The target is an SCP domain-containing protein from Mycobacteriaceae.

Target sequence: MVLAPPAVADSVVVLQDAVASLRSGTSCGPLRYSPVVEQAADIVNKSTSDYLDNNATHVPIADPLPGLKDLGYGGNKAVLLQGAHKNEASAIKGALLQGYNAFPDCSYTDFGASIVRNENTGYNLVSLVLAGG

Starting nanobody, numbered sequentially: QVQLQESGGGLVQAGGSLRLSCAASGSISDVVEMGWYRQAPGKQRELLASIFPPFIELYADSVKDRFTISRDNAKNTVYLQINSLKPEDTAVYYCNSKVRVNPTSEEQYWGQGTQVTVSS

This is the structural model for those sequences.
């Protein structure tokens, strides 16, 4: 069987594996992947991509928590870790490095992520959301 | 309340360069984007460049090869390096910031402007 691997799925798996590895290096329990938290990350990425395409009516979303609560998430704490680069691996690395102080915070228990490429600018946009509380 | 102060303008000969600065003060924790605009006499104000998280830089096509935006987060200052200046670049250059006021809305703040005059 000849199947081309889905590029988006491969990149997200790389990101998820890196999150697990970074968290396992801390004193905290593992972060649980959450589709709800992923939806929040997707919303953030869309807000940034729309801004890049059309100077949308608002700045990109900076705080993921209100959107998480609108999606029904029960926790009261969230952090957005972002990377943007014309090289996808560099965008992923940027988001992970931004989390230097977040991964050791054991109050975060869930995570989700989004990776999209903005075709007009060539930026790969990575939004990684950790949530808990 | 955000206050923006531009500096670095002046008179320069064609082919020259200037570095414009925009220092932000006040309630700066809510500022999510900063940008540079210019307005020549009798023309509409035009966006030149902007910078916002996560370090995305956007440029108008007319200036993308000559202008560079950058930010010094420690000083809350945004810069515009303007190179290979032409007389048609003569204008008042304005700094702008966009500030989130709630999840669905923003306000914009403008500096007073700094004059750039390019002689032939």
């Amino acid at each position: 069987m000849v199947l081309a691997p889905p590029a988006v799925a491969d990149s997200v798996v790389v990101l998820q594996d890196a999150v697990a590895s970074l968290r396992s290096g801390t004193s905290c329990g593992p972060l649980r992947y959450s589709p709800v938290v992923e939806q929040a990350a997707d919303i953030v990425n869309k807000s940034t991509s729309d801004y890049l395409d059309n100077n949308a009516t608002h700045v990109p979303i900076a705080d993921p928590l209100p959107g998480l609560k609108d999606l029904g998430y029960g926790g009261n704490k969230a952090v957005l870790l972002q990377g943007a680069h014309k090289n996808e691996a560099s965008a992923i690395k940027g988001a992970l490095l931004q989390g230097y102080n977040a991964f050791p915070d054991c109050s975060y228990t869930d995570f989700g992520a989004s990776i999209v490429r903005n075709e007009n600018t060539g930026y790969n946009l990575v939004s990684l959301v950790l949530a808990g509380g | 309340q955000v206050q923006l102060q531009e500096s670095g303008g002046g008179l320069v000969q064609a082919g020259g360069s200037l570095r414009l600065s925009c220092a932000a003060s006040g309630s700066i924790s809510d500022v999510v984007e900063m940008g540079w605009y210019r307005q020549a006499p009798g023309k509409q104000r035009e966006l030149l460049a902007s910078i916002f998280p996560p370090f995305i830089e956007l440029y108008a096509d007319s200036v993308k090869d000559r202008f560079t935006i950058s930010r010094d987060n420690a000083k809350n200052t945004v810069y515009l390096q303007i190179n290979s200046l032409k007389p048609e670049d003569t204008a008042v250059y304005y700094c702008n910031s966009k500030v989130r006021v709630n999840p669905t809305s923003e306000e914009q703040y403008w500096g007073q402007g700094t004059q750039v005059t390019v002689s032939s």

All structures and outcomes described here are computed predictions, and none has been confirmed by experiment.

The model suggests that phenylalanine in place of Lys98, in the binder's CDR3, leaves affinity far lower than that of the starting design, the first incumbent. The lysine donates a hydrogen bond to target Tyr51, whereas the mutant cannot be placed reliably on the target. A rigid ring may fit poorly where a flexible chain lies.

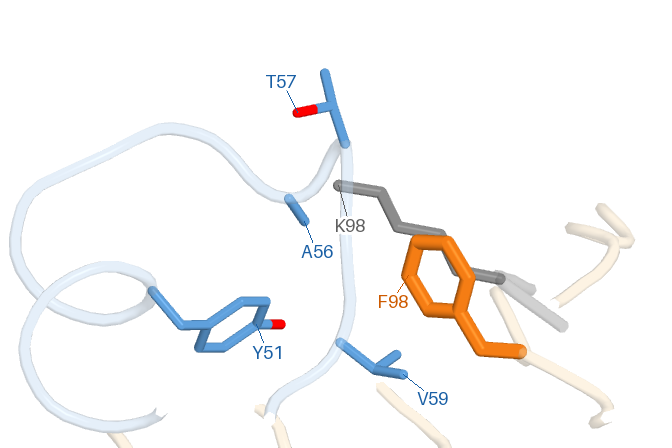
Phenylalanine in place of Lys98 near target Tyr51 and Val59, with the old side chain gray, the new one orange and target residues blue. In every panel, a dashed line is a polar contact in that particular model; a bond that most other predictions lack is treated as absent in the text.

For leucine in place of Ile56 and serine in place of Leu58, both in CDR2, the prediction is severely impaired binding. Ile56 rests against target Leu52, Ala84 and Tyr123, and Leu58 also meets target Leu52. No dependable complex emerges. Reshaping one hydrophobic side chain and making the other small and polar could each disturb this patch.

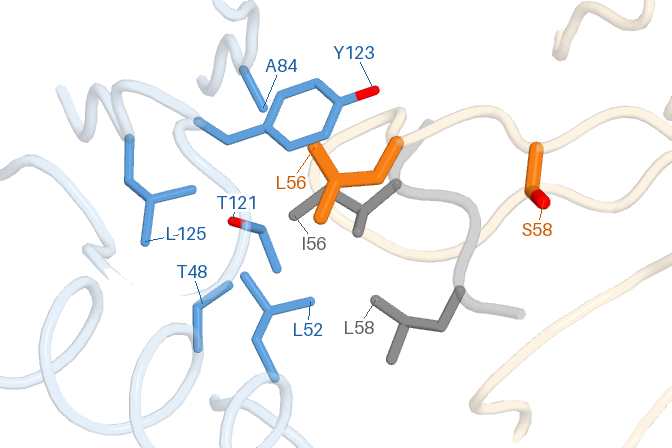
Leucine in place of Ile56 and serine in place of Leu58, near target Leu52, Ala84 and Tyr123.

The mutant with valine in place of Ile56 should bind less tightly than the incumbent. Valine keeps the branching of isoleucine but is one carbon shorter, and its binding mode is uncertain. That carbon probably helps fill the space between target Leu52, Ala84 and Tyr123.

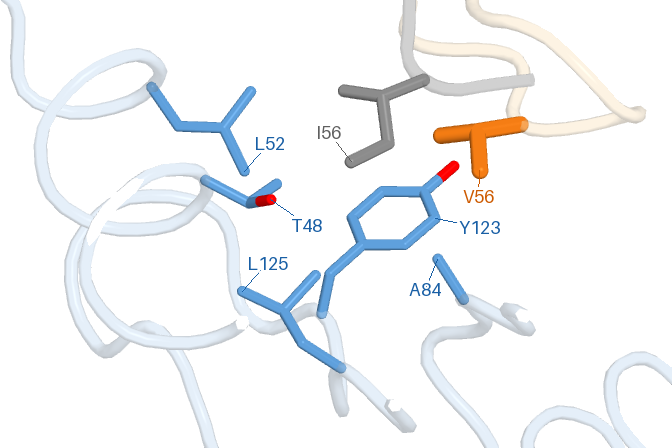
Valine in place of Ile56, near target Leu52, Ala84 and Tyr123.

Relative to the incumbent, aspartate in place of Glu33 in CDR1, with valine in place of Phe52 in CDR2, leaves the predicted association about the same. Aspartate retains the hydrogen bond and packing with target Tyr51, while valine, like phenylalanine, lies against target Tyr51 and Leu52. Smaller residues of similar character seem to suffice together, but neither is adopted.

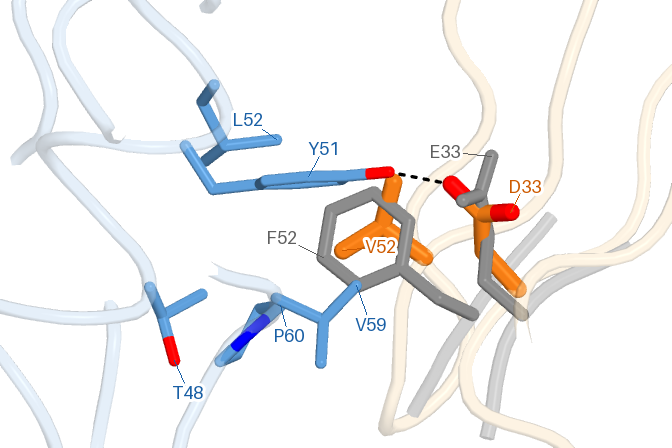
Aspartate in place of Glu33 and valine in place of Phe52, near target Tyr51 and Leu52.

With leucine in place of Lys98, the binder is expected to engage the target about as strongly as the incumbent does. The hydrogen bond to target Tyr51 gives way to nonpolar contact with target Val59. That bond thus appears replaceable, which points to shape or bulk as the difficulty with phenylalanine. Lysine stays.

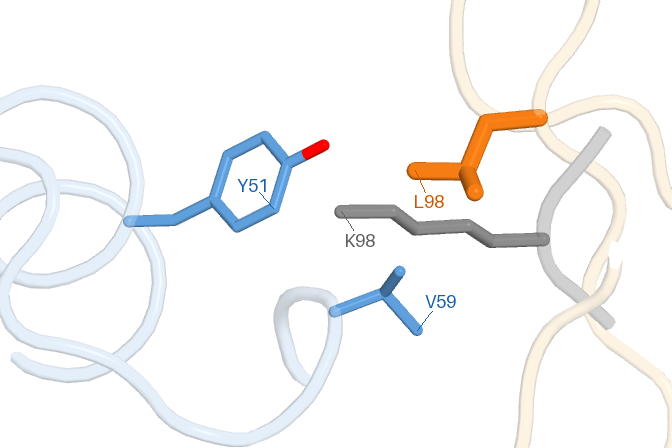
Leucine in place of Lys98, near target Tyr51 and Val59.

The model suggests that aspartate in place of Leu58 leaves affinity much lower than before. The binder's leucine contacts target Leu52, and the mutant has no trustworthy bound arrangement. A carboxylate is costly to strip of water and probably makes a poor neighbor for this hydrophobic surface.

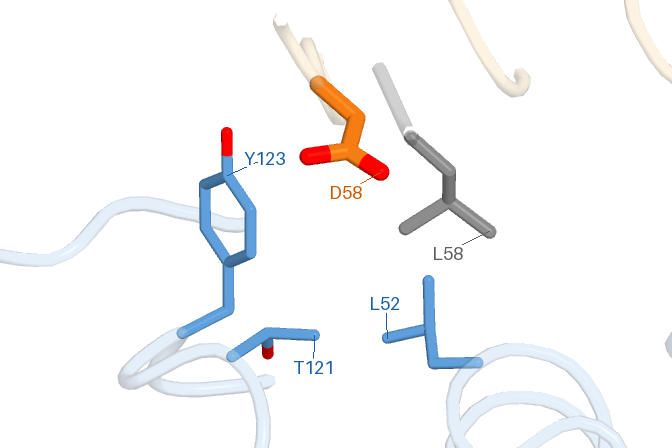
Aspartate in place of Leu58, near target Leu52, Thr121 and Tyr123.

For methionine in place of Phe52 and tyrosine in place of Leu58, the model returns greatly impaired binding. Both original residues lean on target Leu52, and Phe52 also on target Tyr51, but the mutant's contacts cannot be assigned with confidence. Both replacements are largely hydrophobic, so shape may matter too, although neither can be blamed individually.

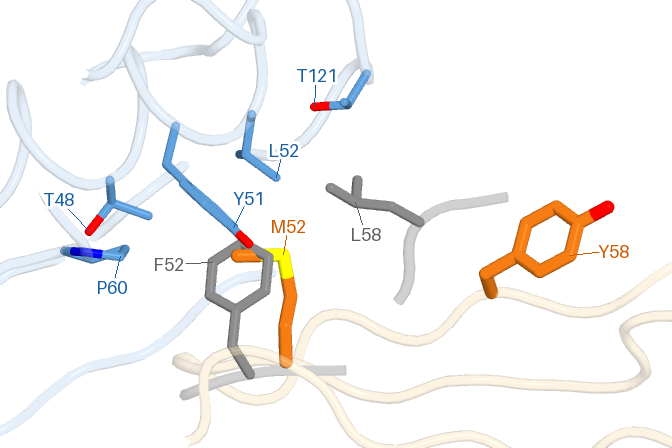
Methionine in place of Phe52 and tyrosine in place of Leu58, near target Tyr51, Leu52 and Thr121.

The mutant with asparagine in place of Phe52 and phenylalanine in place of Leu58 should bind far less tightly than the incumbent. Again the model finds no convincing complex. A polar amide may cover target Tyr51 and Leu52 poorly, a ring at binder position 58 may be too bulky, or both.

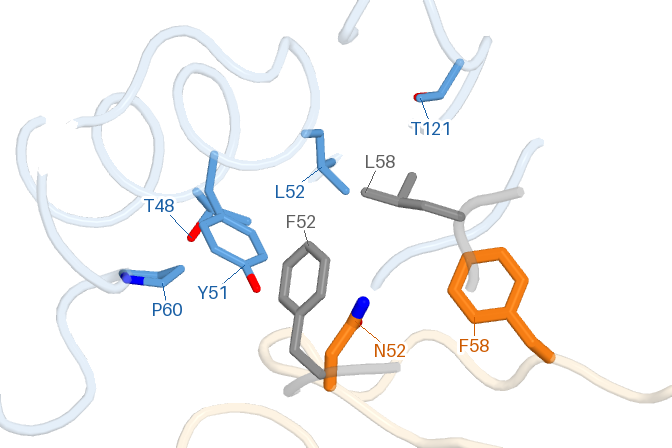
Asparagine in place of Phe52 and phenylalanine in place of Leu58, near target Tyr51, Leu52 and Thr121.

Relative to the incumbent, valine in place of Glu106 in CDR3 makes little difference to the computed association. Glutamate lies against target Val59 and hydrogen-bonds to its backbone, whereas valine only grazes it. Binder Val32 also loses contact with target Val59, and binder Leu58 with target Leu52. The contacts do not explain why these losses cost so little, and the incumbent stands.

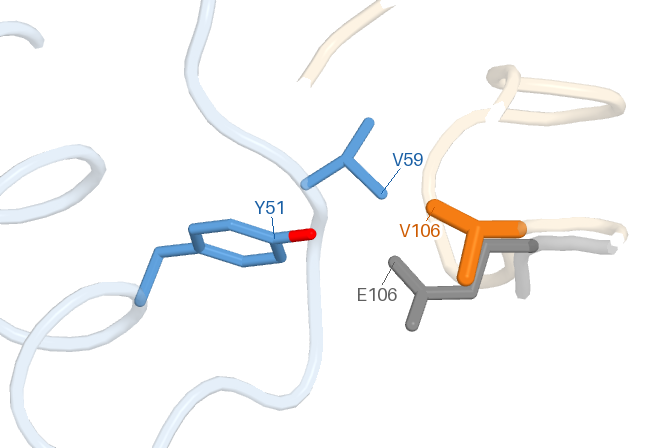
Valine in place of Glu106, near target Tyr51 and Val59, with the old binder superimposed on the new pose.

With isoleucine in place of Val32 in CDR1 and arginine in place of Ser105 in CDR3, the binder is predicted to engage the target more strongly than the incumbent does. Valine meets only target Val59, while the longer isoleucine also reaches target Tyr51 and Pro60. Arginine brushes target Val59, where serine makes no steady contact. Binder Pro103 gains a backbone-to-backbone hydrogen bond with Val59, although binder Leu58 leaves target Leu52. Fuller hydrophobic packing is a plausible cause, but the mutations are not tested apart. Both enter the new incumbent.

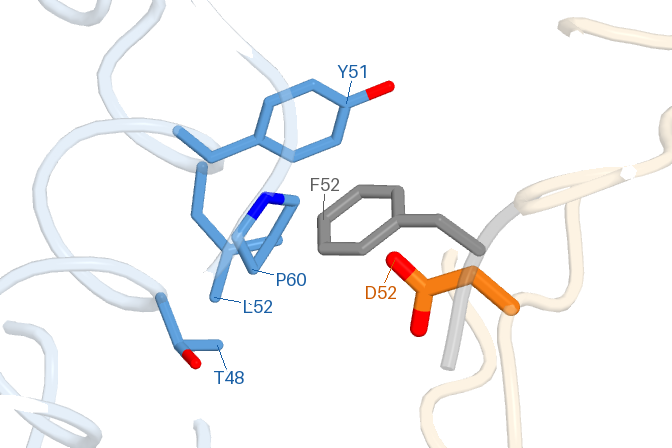
Aspartate in place of Phe52, near target Tyr51 and Leu52.

One mutant precedes that pair and is compared with the starting design: for aspartate in place of Phe52, the model suggests far lower affinity. The ring's packing against target Tyr51 and Leu52 gives way to an unresolved binding mode. Since valine is tolerated alongside Asp33, the likely problem is charge on a nonpolar surface. Phe52 is therefore retained in the incumbent that carries Ile32 and Arg105.

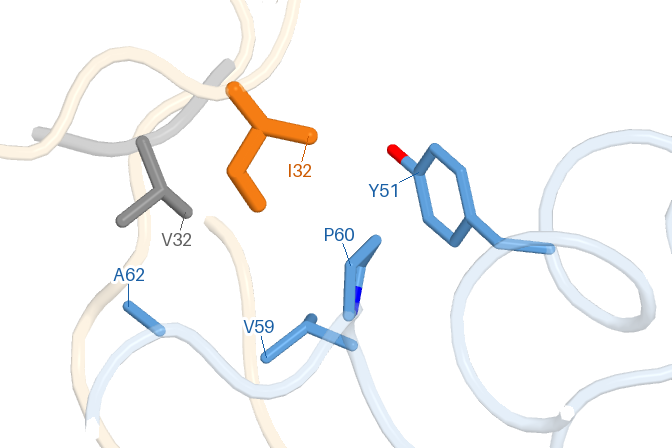
Isoleucine in place of Val32, near target Tyr51, Val59 and Pro60.

For glycine in place of Phe55 in CDR2 and glycine in place of Glu106, the prediction is greatly improved binding. Phe55 only skims target Ala84 and Tyr123, and glycine still skims Tyr123. Glu106, which in this incumbent packs against and hydrogen-bonds to target Tyr51, becomes a glycine in faint contact with target Val59. The backbone hydrogen bond with Val59 passes from binder Pro103 to Thr104. Glycine may let the loops settle more comfortably, though the credit cannot be divided. This mutant becomes the incumbent.

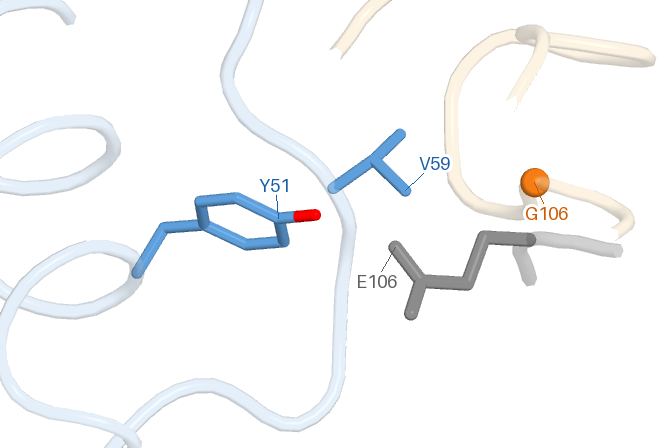
Glycine in place of Glu106, near target Tyr51 and Val59.

The mutant with tyrosine in place of Arg100 in CDR3 should bind much less tightly than the incumbent. Arginine lies along target Val59 and Ala62 and hydrogen-bonds to the backbone of target Pro60. The mutant yields no reliable complex, perhaps because a stiff ring cannot reproduce that combination of reach and hydrogen bonding.

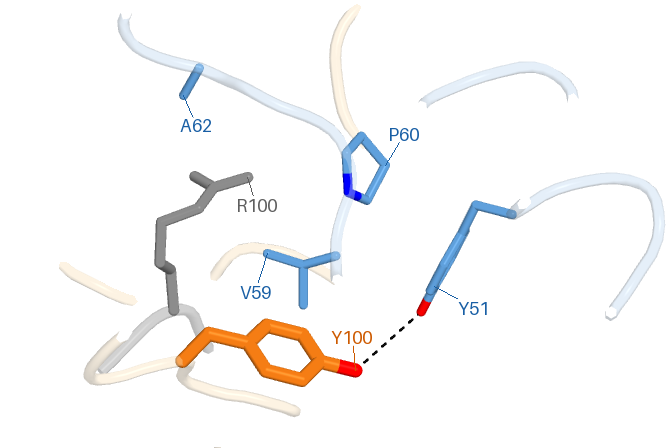
Tyrosine in place of Arg100, near target Val59, Pro60 and Ala62.

Relative to the incumbent, tryptophan in place of Lys98 sharply weakens the predicted association. Lysine now makes only glancing contact with target Tyr51, so lost bonding hardly explains the mutant's uncertain placement. Taken with phenylalanine and leucine, the result suggests little room here for an aromatic ring.

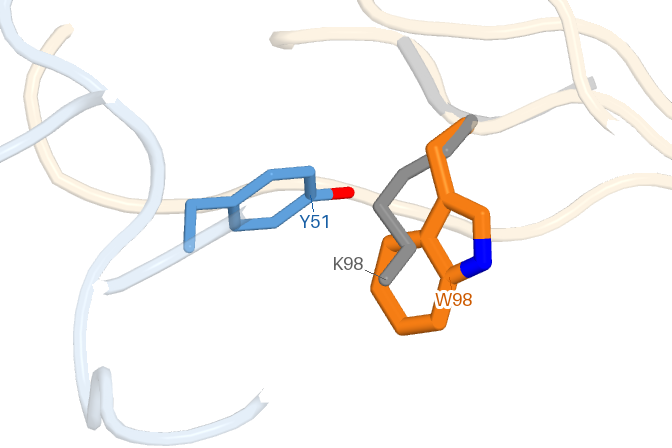
Tryptophan in place of Lys98, near target Tyr51, with the mutant superimposed on the earlier design's pose.

With leucine in place of Arg105 and asparagine in place of Gly106, the binder is expected to engage the target less strongly than the incumbent does. Old and new residues alike only brush target Val59, with asparagine also grazing target Tyr51. However, binder Thr104 loses its backbone hydrogen bond to Val59, suggesting that either mutation, or both, alters the loop's shape.

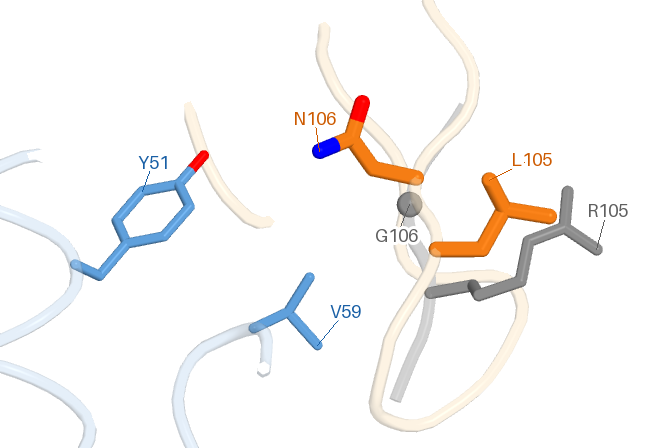
Leucine in place of Arg105 and asparagine in place of Gly106, near target Tyr51 and Val59.

The model suggests that tyrosine in place of Glu57 in CDR2, with isoleucine in place of Arg100, leaves affinity far lower than before. Glu57 hydrogen-bonds to target Tyr123 through its backbone, which tyrosine could in principle also do, while isoleucine has no side-chain donor for target Pro60. No credible pose is obtained. Losing arginine is the likelier cause, given the effect of tyrosine at position 100, but it is not isolated here.

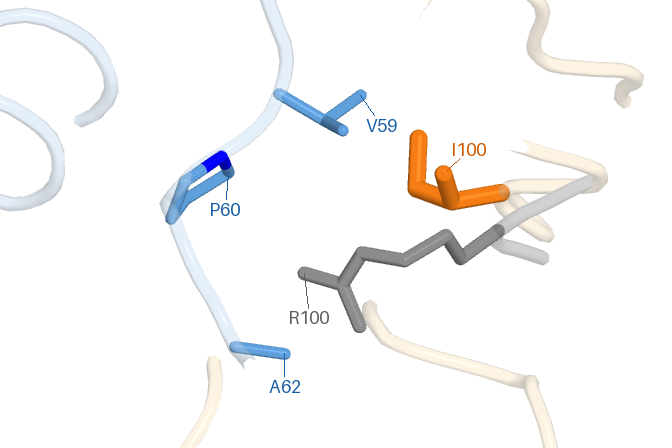
Isoleucine in place of Arg100, near target Val59, Pro60 and Ala62, with the mutant superimposed on the earlier design's pose.

For lysine in place of Phe52 and tyrosine in place of Ile56, the computed result is heavily impaired binding. Lysine keeps contact with target Leu52 but loses Tyr51, and tyrosine keeps target Leu52 and Tyr123 while trading Ala84 for Thr121. Binder Pro53 gains target Tyr51, and Pro54 gains target Thr48 and Leu125. Meanwhile, binder Glu57 loses its bond to Tyr123, and Leu58 its packing against Thr121. Charge and bulk may push CDR2 into a poorer fit despite the new contacts.

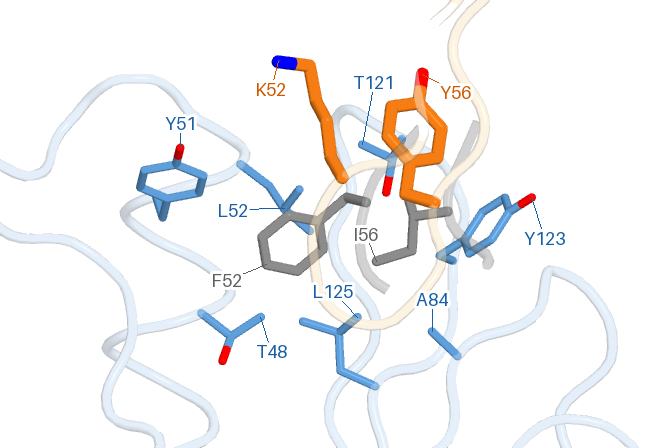
Lysine in place of Phe52 and tyrosine in place of Ile56, near target Tyr51, Leu52, Ala84 and Tyr123.

The mutant with leucine in place of Pro54 in CDR2 should bind more tightly than the incumbent. Proline sits against target Gly83 and Ala84, whereas leucine contacts target Gln82 and Ala84. Its longer side chain and freer backbone may suit this strand better, and the mutation is kept.

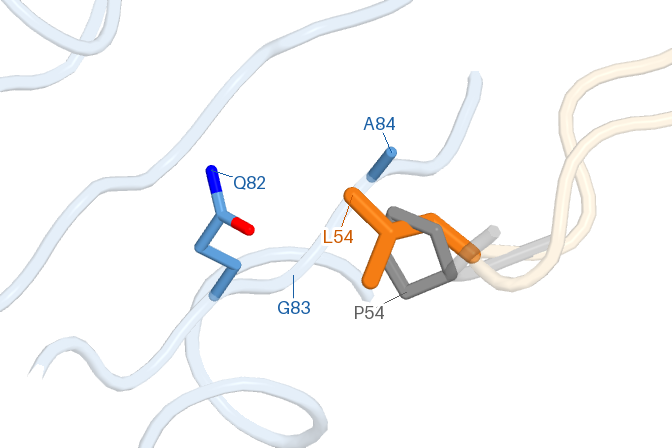
Leucine in place of Pro54, near target Gln82, Gly83 and Ala84.

This mutant is the best design overall. It carries Ile32, Leu54, Gly55, Arg105 and Gly106, has a confidently modelled interface, and is predicted to bind far better than the starting nanobody.

Final sequence: QVQLQESGGGLVQAGGSLRLSCAASGSISDVIEMGWYRQAPGKQRELLASIFPLGIELYADSVKDRFTISRDNAKNTVYLQINSLKPEDTAVYYCNSKVRVNPTRGEQYWGQGTQVTVSS

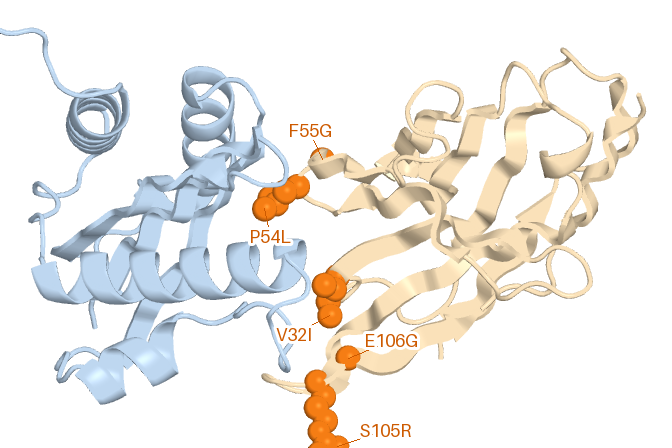
The final complex, with the target pale blue, the binder pale orange and side chains that differ from the start as orange spheres.

The predictions favor close hydrophobic cover of the target's helical Tyr51 and Leu52 and the nearby strands. Binder position 52 suits a nonpolar residue, 56 prefers isoleucine, and leucines at 54 and 58 meet target Gln82 and Ala84, and Thr121, respectively. An acidic residue at 33 hydrogen-bonds to target Tyr51, and the backbone at 57 to target Tyr123. Along the target loop containing Val59 and Pro60, they favor Ile32 for packing, Arg100 for its long hydrogen-bonding side chain, and a CDR3 that pairs its backbone with Val59. Glycines at 55 and 106 are favored as a pair. They disfavor aspartate at 52 or 58, aromatic rings at 98, shortening Ile56 and replacing Arg100.